# Reshaping a minibinder against the toxin RelE

The target was the addiction module toxin RelE from Eggerthellaceae.

Target sequence: MSAGNQRFKVRFFNAAAARDYQSLDGSMKKLVDVGLAKLRVRADEIGKPLGGSLASCKELKYRNAGIRVVFRIVDDVVEILEVVEIVAIGRRDKGEVFSKAERRLERGED

Starting binder sequence: GDDDDDDDDFALILPLAFSRAAKNLGSPDAVKIFLDNVKALAKESGVNLSSRDLEDAREIFEVFESLAKSDPKALEKIKKFFA

Predicted complex (target, then binder):
Amino acid sequence: MSAGNQRFKVRFFNAAAARDYQSLDGSMKKLVDVGLAKLRVRADEIGKPLGGSLASCKELKYRNAGIRVVFRIVDDVVEILEVVEIVAIGRRDKGEVFSKAERRLERGED
Amino acid sequence: GDDDDDDDDFALILPLAFSRAAKNLGSPDAVKIFLDNVKALAKESGVNLSSRDLEDAREIFEVFESLAKSDPKALEKIKKFFA
Repeated sequence: MSAGNQRFKVRFFNAAAARDYQSLDGSMKKLVDVGLAKLRVRADEIGKPLGGSLASCKELKYRNAGIRVVFRIVDDVVEILEVVEIVAIGRRDKGEVFSKAERRLERGED
Repeated sequence: GDDDDDDDDFALILPLAFSRAAKNLGSPDAVKIFLDNVKALAKESGVNLSSRDLEDAREIFEVFESLAKSDPKALEKIKKFFA
């Protein structure tokens, strides 16, 4: 059910993406919940475009918390492909950080 | 690496502002209390707020208000989660 200012539905792409979210501690879940609420309102206007095999996707990036949320928009639905908590700095590249989103897109919703 | 221009300082303020306003969810004053908390936390944190940031904050709060109104269990879960 859509609220007055909500323009998008938000769902997890598959069970694995939902488990990413469920594995976060409470403070990180709060941050992601605020982000998902913003996606319900303005997903088309926020997020940083990704490239390569994830060119159809964007990320919400919470640099200080080390959280990335990979999503894409299909019509009026935002699909959450990956939620990652980055605890190590310096060796991260996008191929390693978002490899789950790449595999999920390739294999489909299962 | 760390040359990321995404501004998440404002986004980090919102959960804290919710925590301060959680007990007032469902009351007619809730959105005002929340926005006052956003402004106060931004001042404390040295984060500049645009009028668009405040509109975004209001819109996000309204999503949670809508969820809280849909189910009394949802209201209590949201209050607990942000408290």

Every structure and binding effect described here was computed, not measured.

## The fringes and the binder's fourth helix

The first mutant carried S66E, in the binder's third helix, where the serine had only grazed the target's A3 and Q6. Predicted affinity decreased relative to the starting design. The mutant could not be placed reliably on the target, and such faint original contacts offered little explanation.

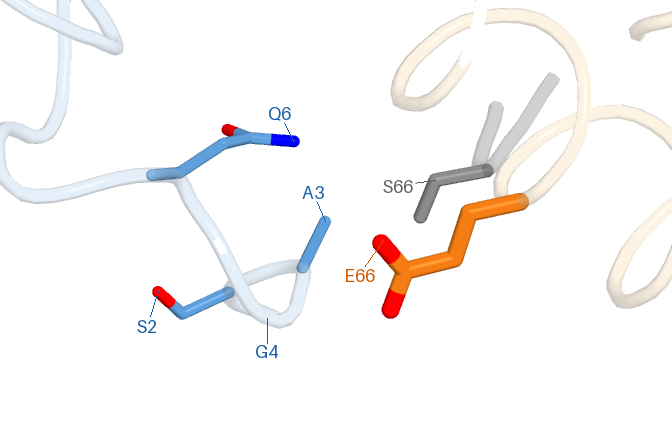
S66E laid onto the earlier pose, with the old side chain in gray, the new one in orange, and target S2, A3, G4 and Q6 in blue. Here and below, any dashes link polar atoms that lie close in one sampled model; the text follows the consensus of the predictions, so the two can differ.

Next came D9L, in the first helix, replacing an aspartate that had brushed target N64. This mutant came out behind in the prediction, with no dependable bound structure. Perhaps leucine was a poor match for that polar neighborhood.

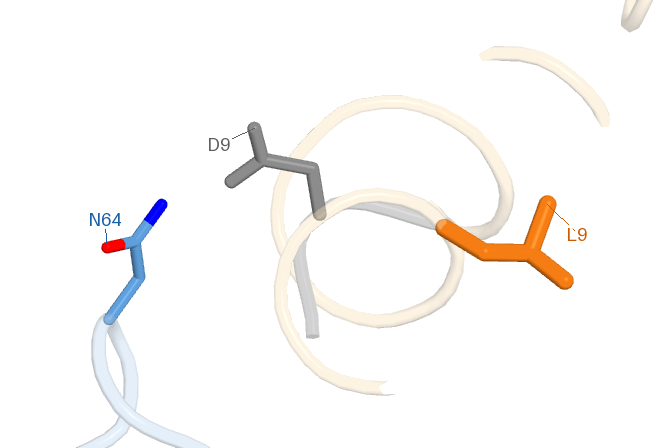
D9L beside target N64.

In the fourth helix, F82Q replaced a phenylalanine that had rested against target K30. The change was predicted to diminish binding, and the binder's placement became uncertain. Lysine has a long hydrocarbon stem beneath its charge, which a polar glutamine may have covered less well than a ring.

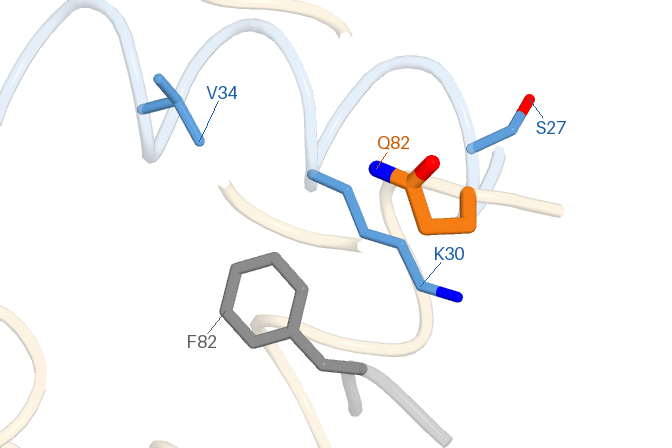
F82Q laid onto the earlier pose, near target S27, K30 and V34.

F82L exchanged that same ring on target K30 for leucine. Predicted affinity decreased here too, again without a trustworthy complex. Since leucine is also hydrophobic, the two results suggested that the ring's size or flat shape mattered.

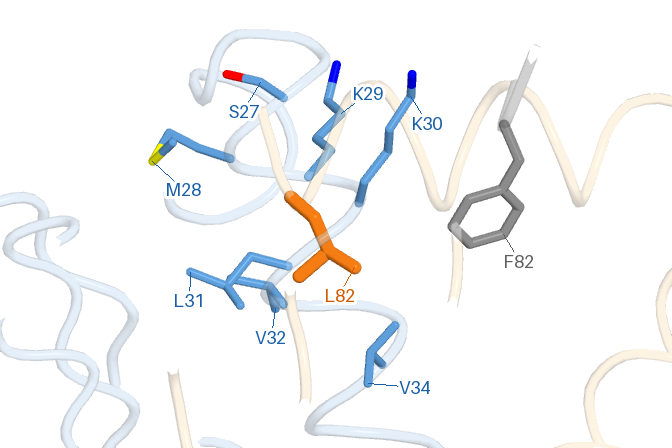
F82L overlaid on the earlier pose, with target S27 through V32 and V34.

D5Q removed a charge from the binder's acidic N-terminal loop, where the aspartate had made glancing contact with target K48. The mutant fell behind in the prediction, leaving the starting design as the current lead. No reliable contacts emerged, though a weaker attraction to the target's basic residues was a possible cause.

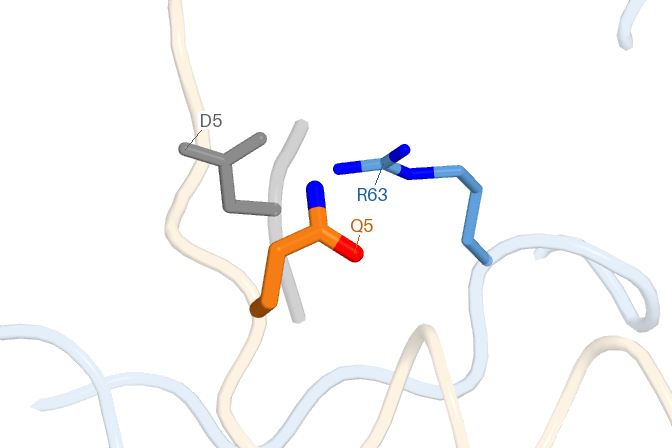
D5Q with target R63.

## The acidic loop and the third helix

The next mutant combined D8E in the loop with A21I in the first helix. D8 had lain against target Y62 and R63 and hydrogen-bonded to the backbone of R63 and N64, while A21 had no lasting contact. Predicted affinity increased, and this mutant became the current lead. E8 kept the aspartate's contacts, packed against target N64 and added a hydrogen bond to the backbone of A65. Glutamate's extra reach was a plausible reason. I21 still made no consistent contact, but it could have acted within the binder, so neither change could take sole credit.

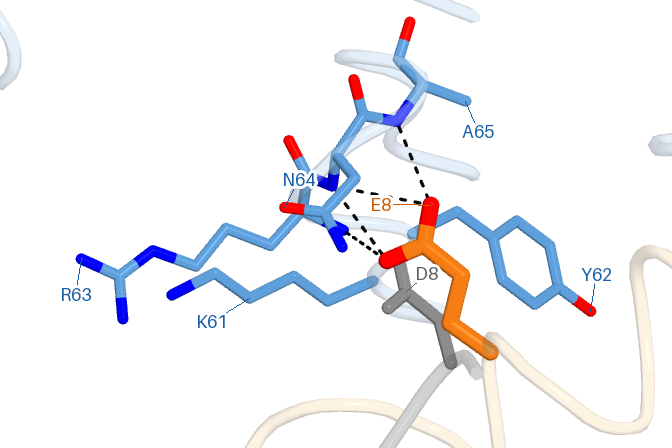
D8E alongside target K61, Y62, R63, N64 and A65.

S66E was then tried on this new background, where the serine lightly touched target Q6. Once again it was predicted to diminish binding. The glutamate did settle against target A3, so the contacts left the loss unexplained.

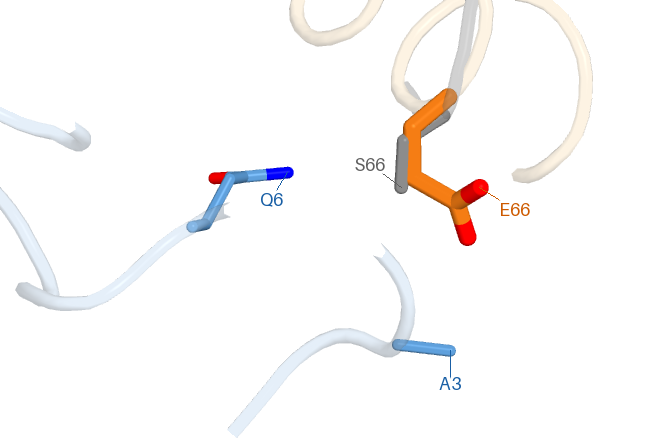
S66E near target A3 and Q6.

Nearby in the third helix, F64Y added a hydroxyl to a ring that had sat against target D33 and A37. Predicted affinity increased greatly, making this the current lead. Y64 hydrogen-bonded to the target's D33 side chain and to the backbone of D33 and V34, while packing against V34 and A37. Elsewhere, binder F18 and F82 gained contact with target V34, and binder P15 with target L31. The hydroxyl probably anchored the ring where polar and nonpolar surfaces met, helping its neighbors close around the target helix.

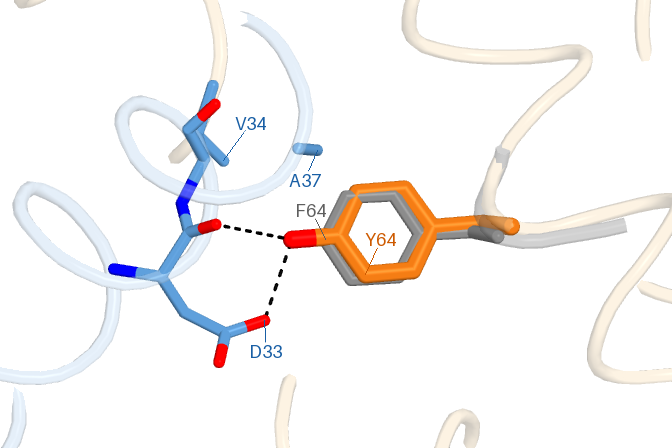
F64Y against target D33, V34 and A37.

## Around the target's K30 and Y62

One mutant paired E8D with A83Q at the binder's C-terminus. E8 had engaged the target from Y62 to A65, whereas A83 had just skimmed target K30. The pair came out far behind in the prediction and gave no convincing bound arrangement. Shortening residue 8 may have put backbone partners out of reach, although the glutamine could also have been responsible.

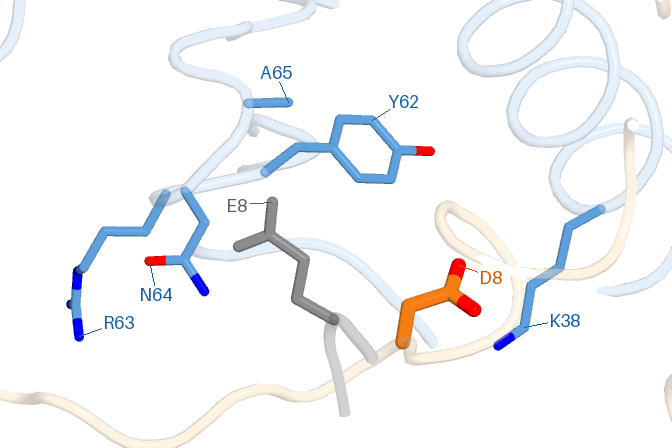
E8D laid onto the earlier pose, with target K38 and Y62 through A65.

F81N put a small amide in place of a fourth-helix ring that had covered target K29, K30 and D33. Predicted affinity decreased sharply. N81 scarcely reached K30 and D33, and the whole binder shifted. Its F10 moved onto target V34 and K38, its A11 traded target Y62 for V34, and its L12 and P15 left target L31. The ring had apparently helped hold the binder in register.

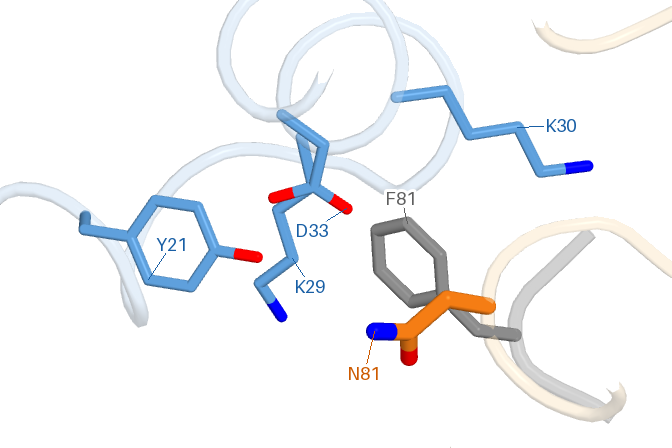
F81N among target Y21, K29, K30 and D33.

In the first helix, A11L enlarged an alanine that had touched target Y62. This was predicted to boost binding, and the mutant took over as the current lead. L11 reached both Y62 and K38 of the target. Binder E8 also rearranged, packing against target K38 and L60 and forming a salt bridge with K38, although binder P15 lost target L31. Leucine likely filled space between the tyrosine ring and the lysine stem that alanine had left open.

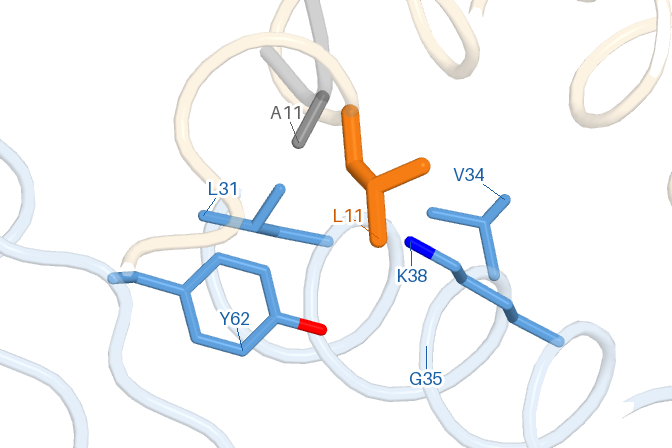
A11L with target L31, V34, G35, K38 and Y62.

## The acidic residues facing the target's strand and loop

E8F placed an aromatic ring in the binder's loop. Besides its salt bridge, the glutamate had packed against target K38, L60 and Y62 and shared a backbone-to-backbone hydrogen bond with K61. The prediction put this mutant behind the current lead. F8 retained only Y62, and binder Y64 lost its packing against target V34, though binder P15 regained target L31. Bulk seemed a poor substitute for a flexible acid beside a lysine.

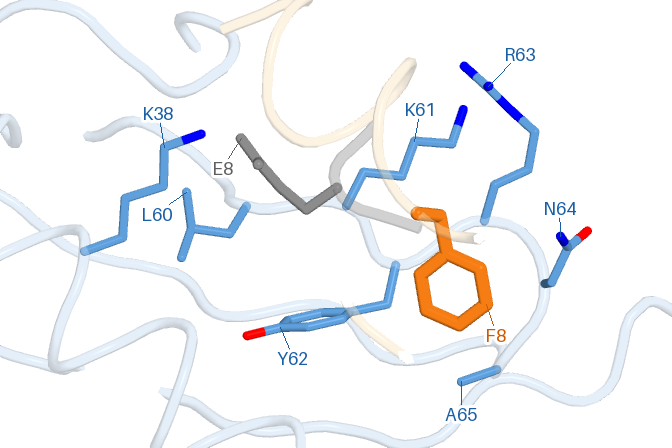
E8F with target K38 and L60 through A65.

Next door, D9N swapped an acid for its neutral amide. By this stage D9 lay against target R63 and N64, hydrogen-bonding to both backbones and to the N64 side chain. Predicted affinity decreased. N9 kept only the side-chain bond, and binder E8 swung from target K38 and L60 toward R63 and N64, giving up its salt bridge. That target loop appeared to prefer a carboxylate, a good acceptor for backbone NH groups.

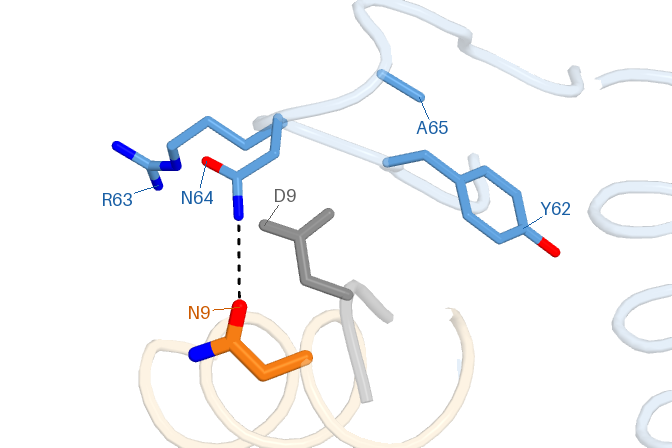
D9N facing target Y62, R63, N64 and A65.

D9W and F82E arrived together, replacing the aspartate on target R63 and N64 and the ring on target K30 and V34. They were predicted to diminish binding severely, and no reliable complex emerged. Losing a hydrogen-bonding acid and losing a hydrophobic ring were both plausible causes, consistent with the earlier single changes, but their shares could not be separated.

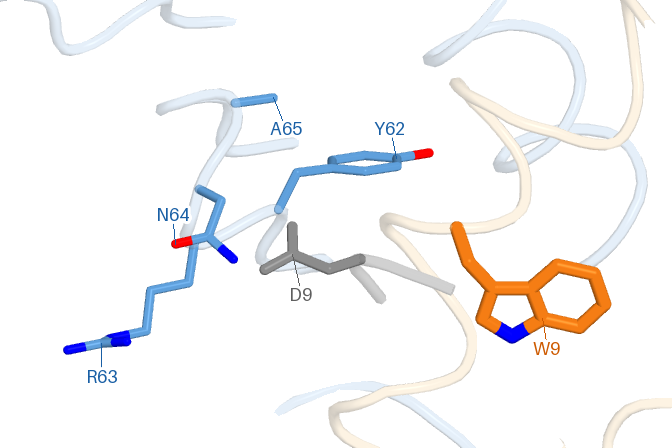
D9W overlaid on the earlier pose, beside target Y62 through A65.

Farther out along the loop, D3E lengthened an aspartate that had only brushed target K48 and K61. Predicted affinity was essentially unchanged, and the change was not kept. E3 found no regular partner, so side-chain length probably mattered little there.

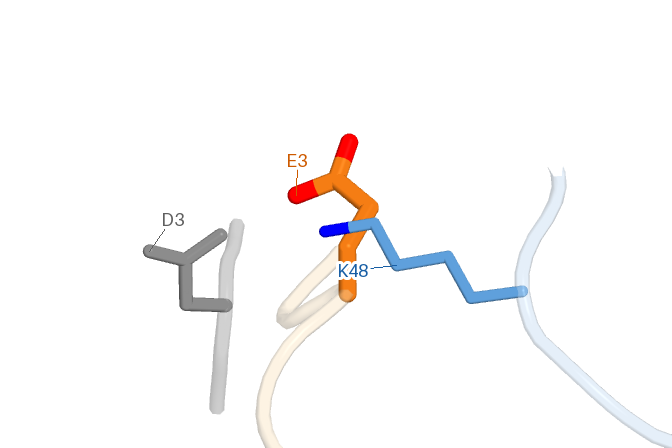
D3E near target K48, with the old binder laid onto the new pose.

## The helical face and the N-terminal tail

Another mutant joined E59K in the third helix to F81L in the fourth. E59 had leaned on target V41, and F81 on target K30 and D33. Together they came out behind in the prediction. K59 touched target N5 and V41 but sat near the positive R42, while L81 contacted target K29, K30 and D33. Binder E8 again abandoned target K38 and L60 for R63 and N64. Charge repulsion, loss of the ring, or both may have been to blame.

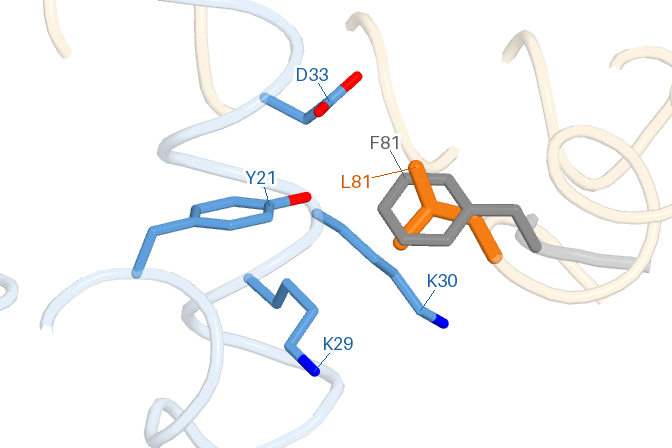
F81L among target Y21, K29, K30 and D33.

I60F enlarged a third-helix residue that had nestled against target V34, A37 and K38. A large decrease in predicted affinity followed, and the binder could no longer be positioned with confidence. Most likely the rigid ring did not fit a space that isoleucine already filled.

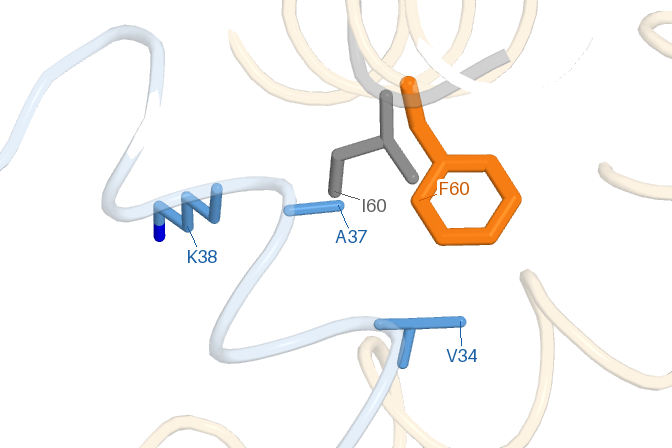
I60F laid onto the earlier pose, against target V34, A37 and K38.

Back in the loop, D4E extended an aspartate that had grazed target K61 and R63. It came out about level in the prediction and was not carried forward. E4 made no persistent contact, although binder L11 picked up target V34. As at position 3, either acid seemed acceptable.

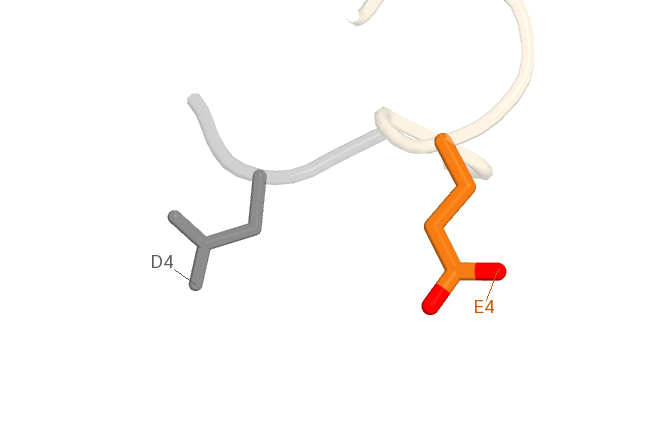
D4E with the old binder laid onto the new pose and no target residue close enough to draw.

## The whole interface

The best design carried D8E, A11L, A21I and F64Y. It came out far ahead of the start in the prediction, with a confidently modelled interface.

Final binder sequence: GDDDDDDEDFLLILPLAFSRIAKNLGSPDAVKIFLDNVKALAKESGVNLSSRDLEDAREIFEVYESLAKSDPKALEKIKKFFA

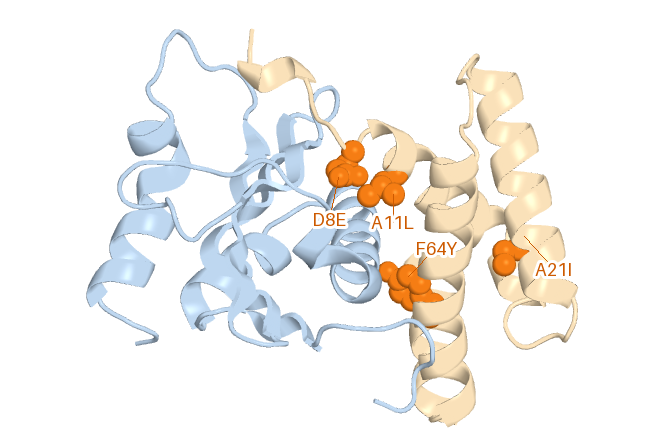
The final complex, with the target in pale blue, the binder in pale orange and the changed side chains as orange spheres.

So what did RelE want from a binder? Along the target helix from K30 to K38, the predictions favored closely fitted hydrophobic side chains: isoleucine at binder position 60, phenylalanines at 81 and 82, and a leucine at 11 spanning target K38 and Y62. The clearest gain came from tyrosine at 64, which combined packing with hydrogen bonds around target D33. Binder L12, P15 and F18 added to this surface but were never varied.

On the polar side, the predictions favored acids: glutamate at binder position 8 to reach target K38, and aspartate at 9 for the backbone of target R63 and N64. Binder D56, also untested, formed salt bridges with target K38 and R42.

They argued against shrinking the rings at binder positions 81 and 82 or making them polar, putting a ring at 60, removing the negative charge at 5, 8 or 9, and placing glutamate at 66. A lysine near target R42 was also suspect, though it was never tried alone.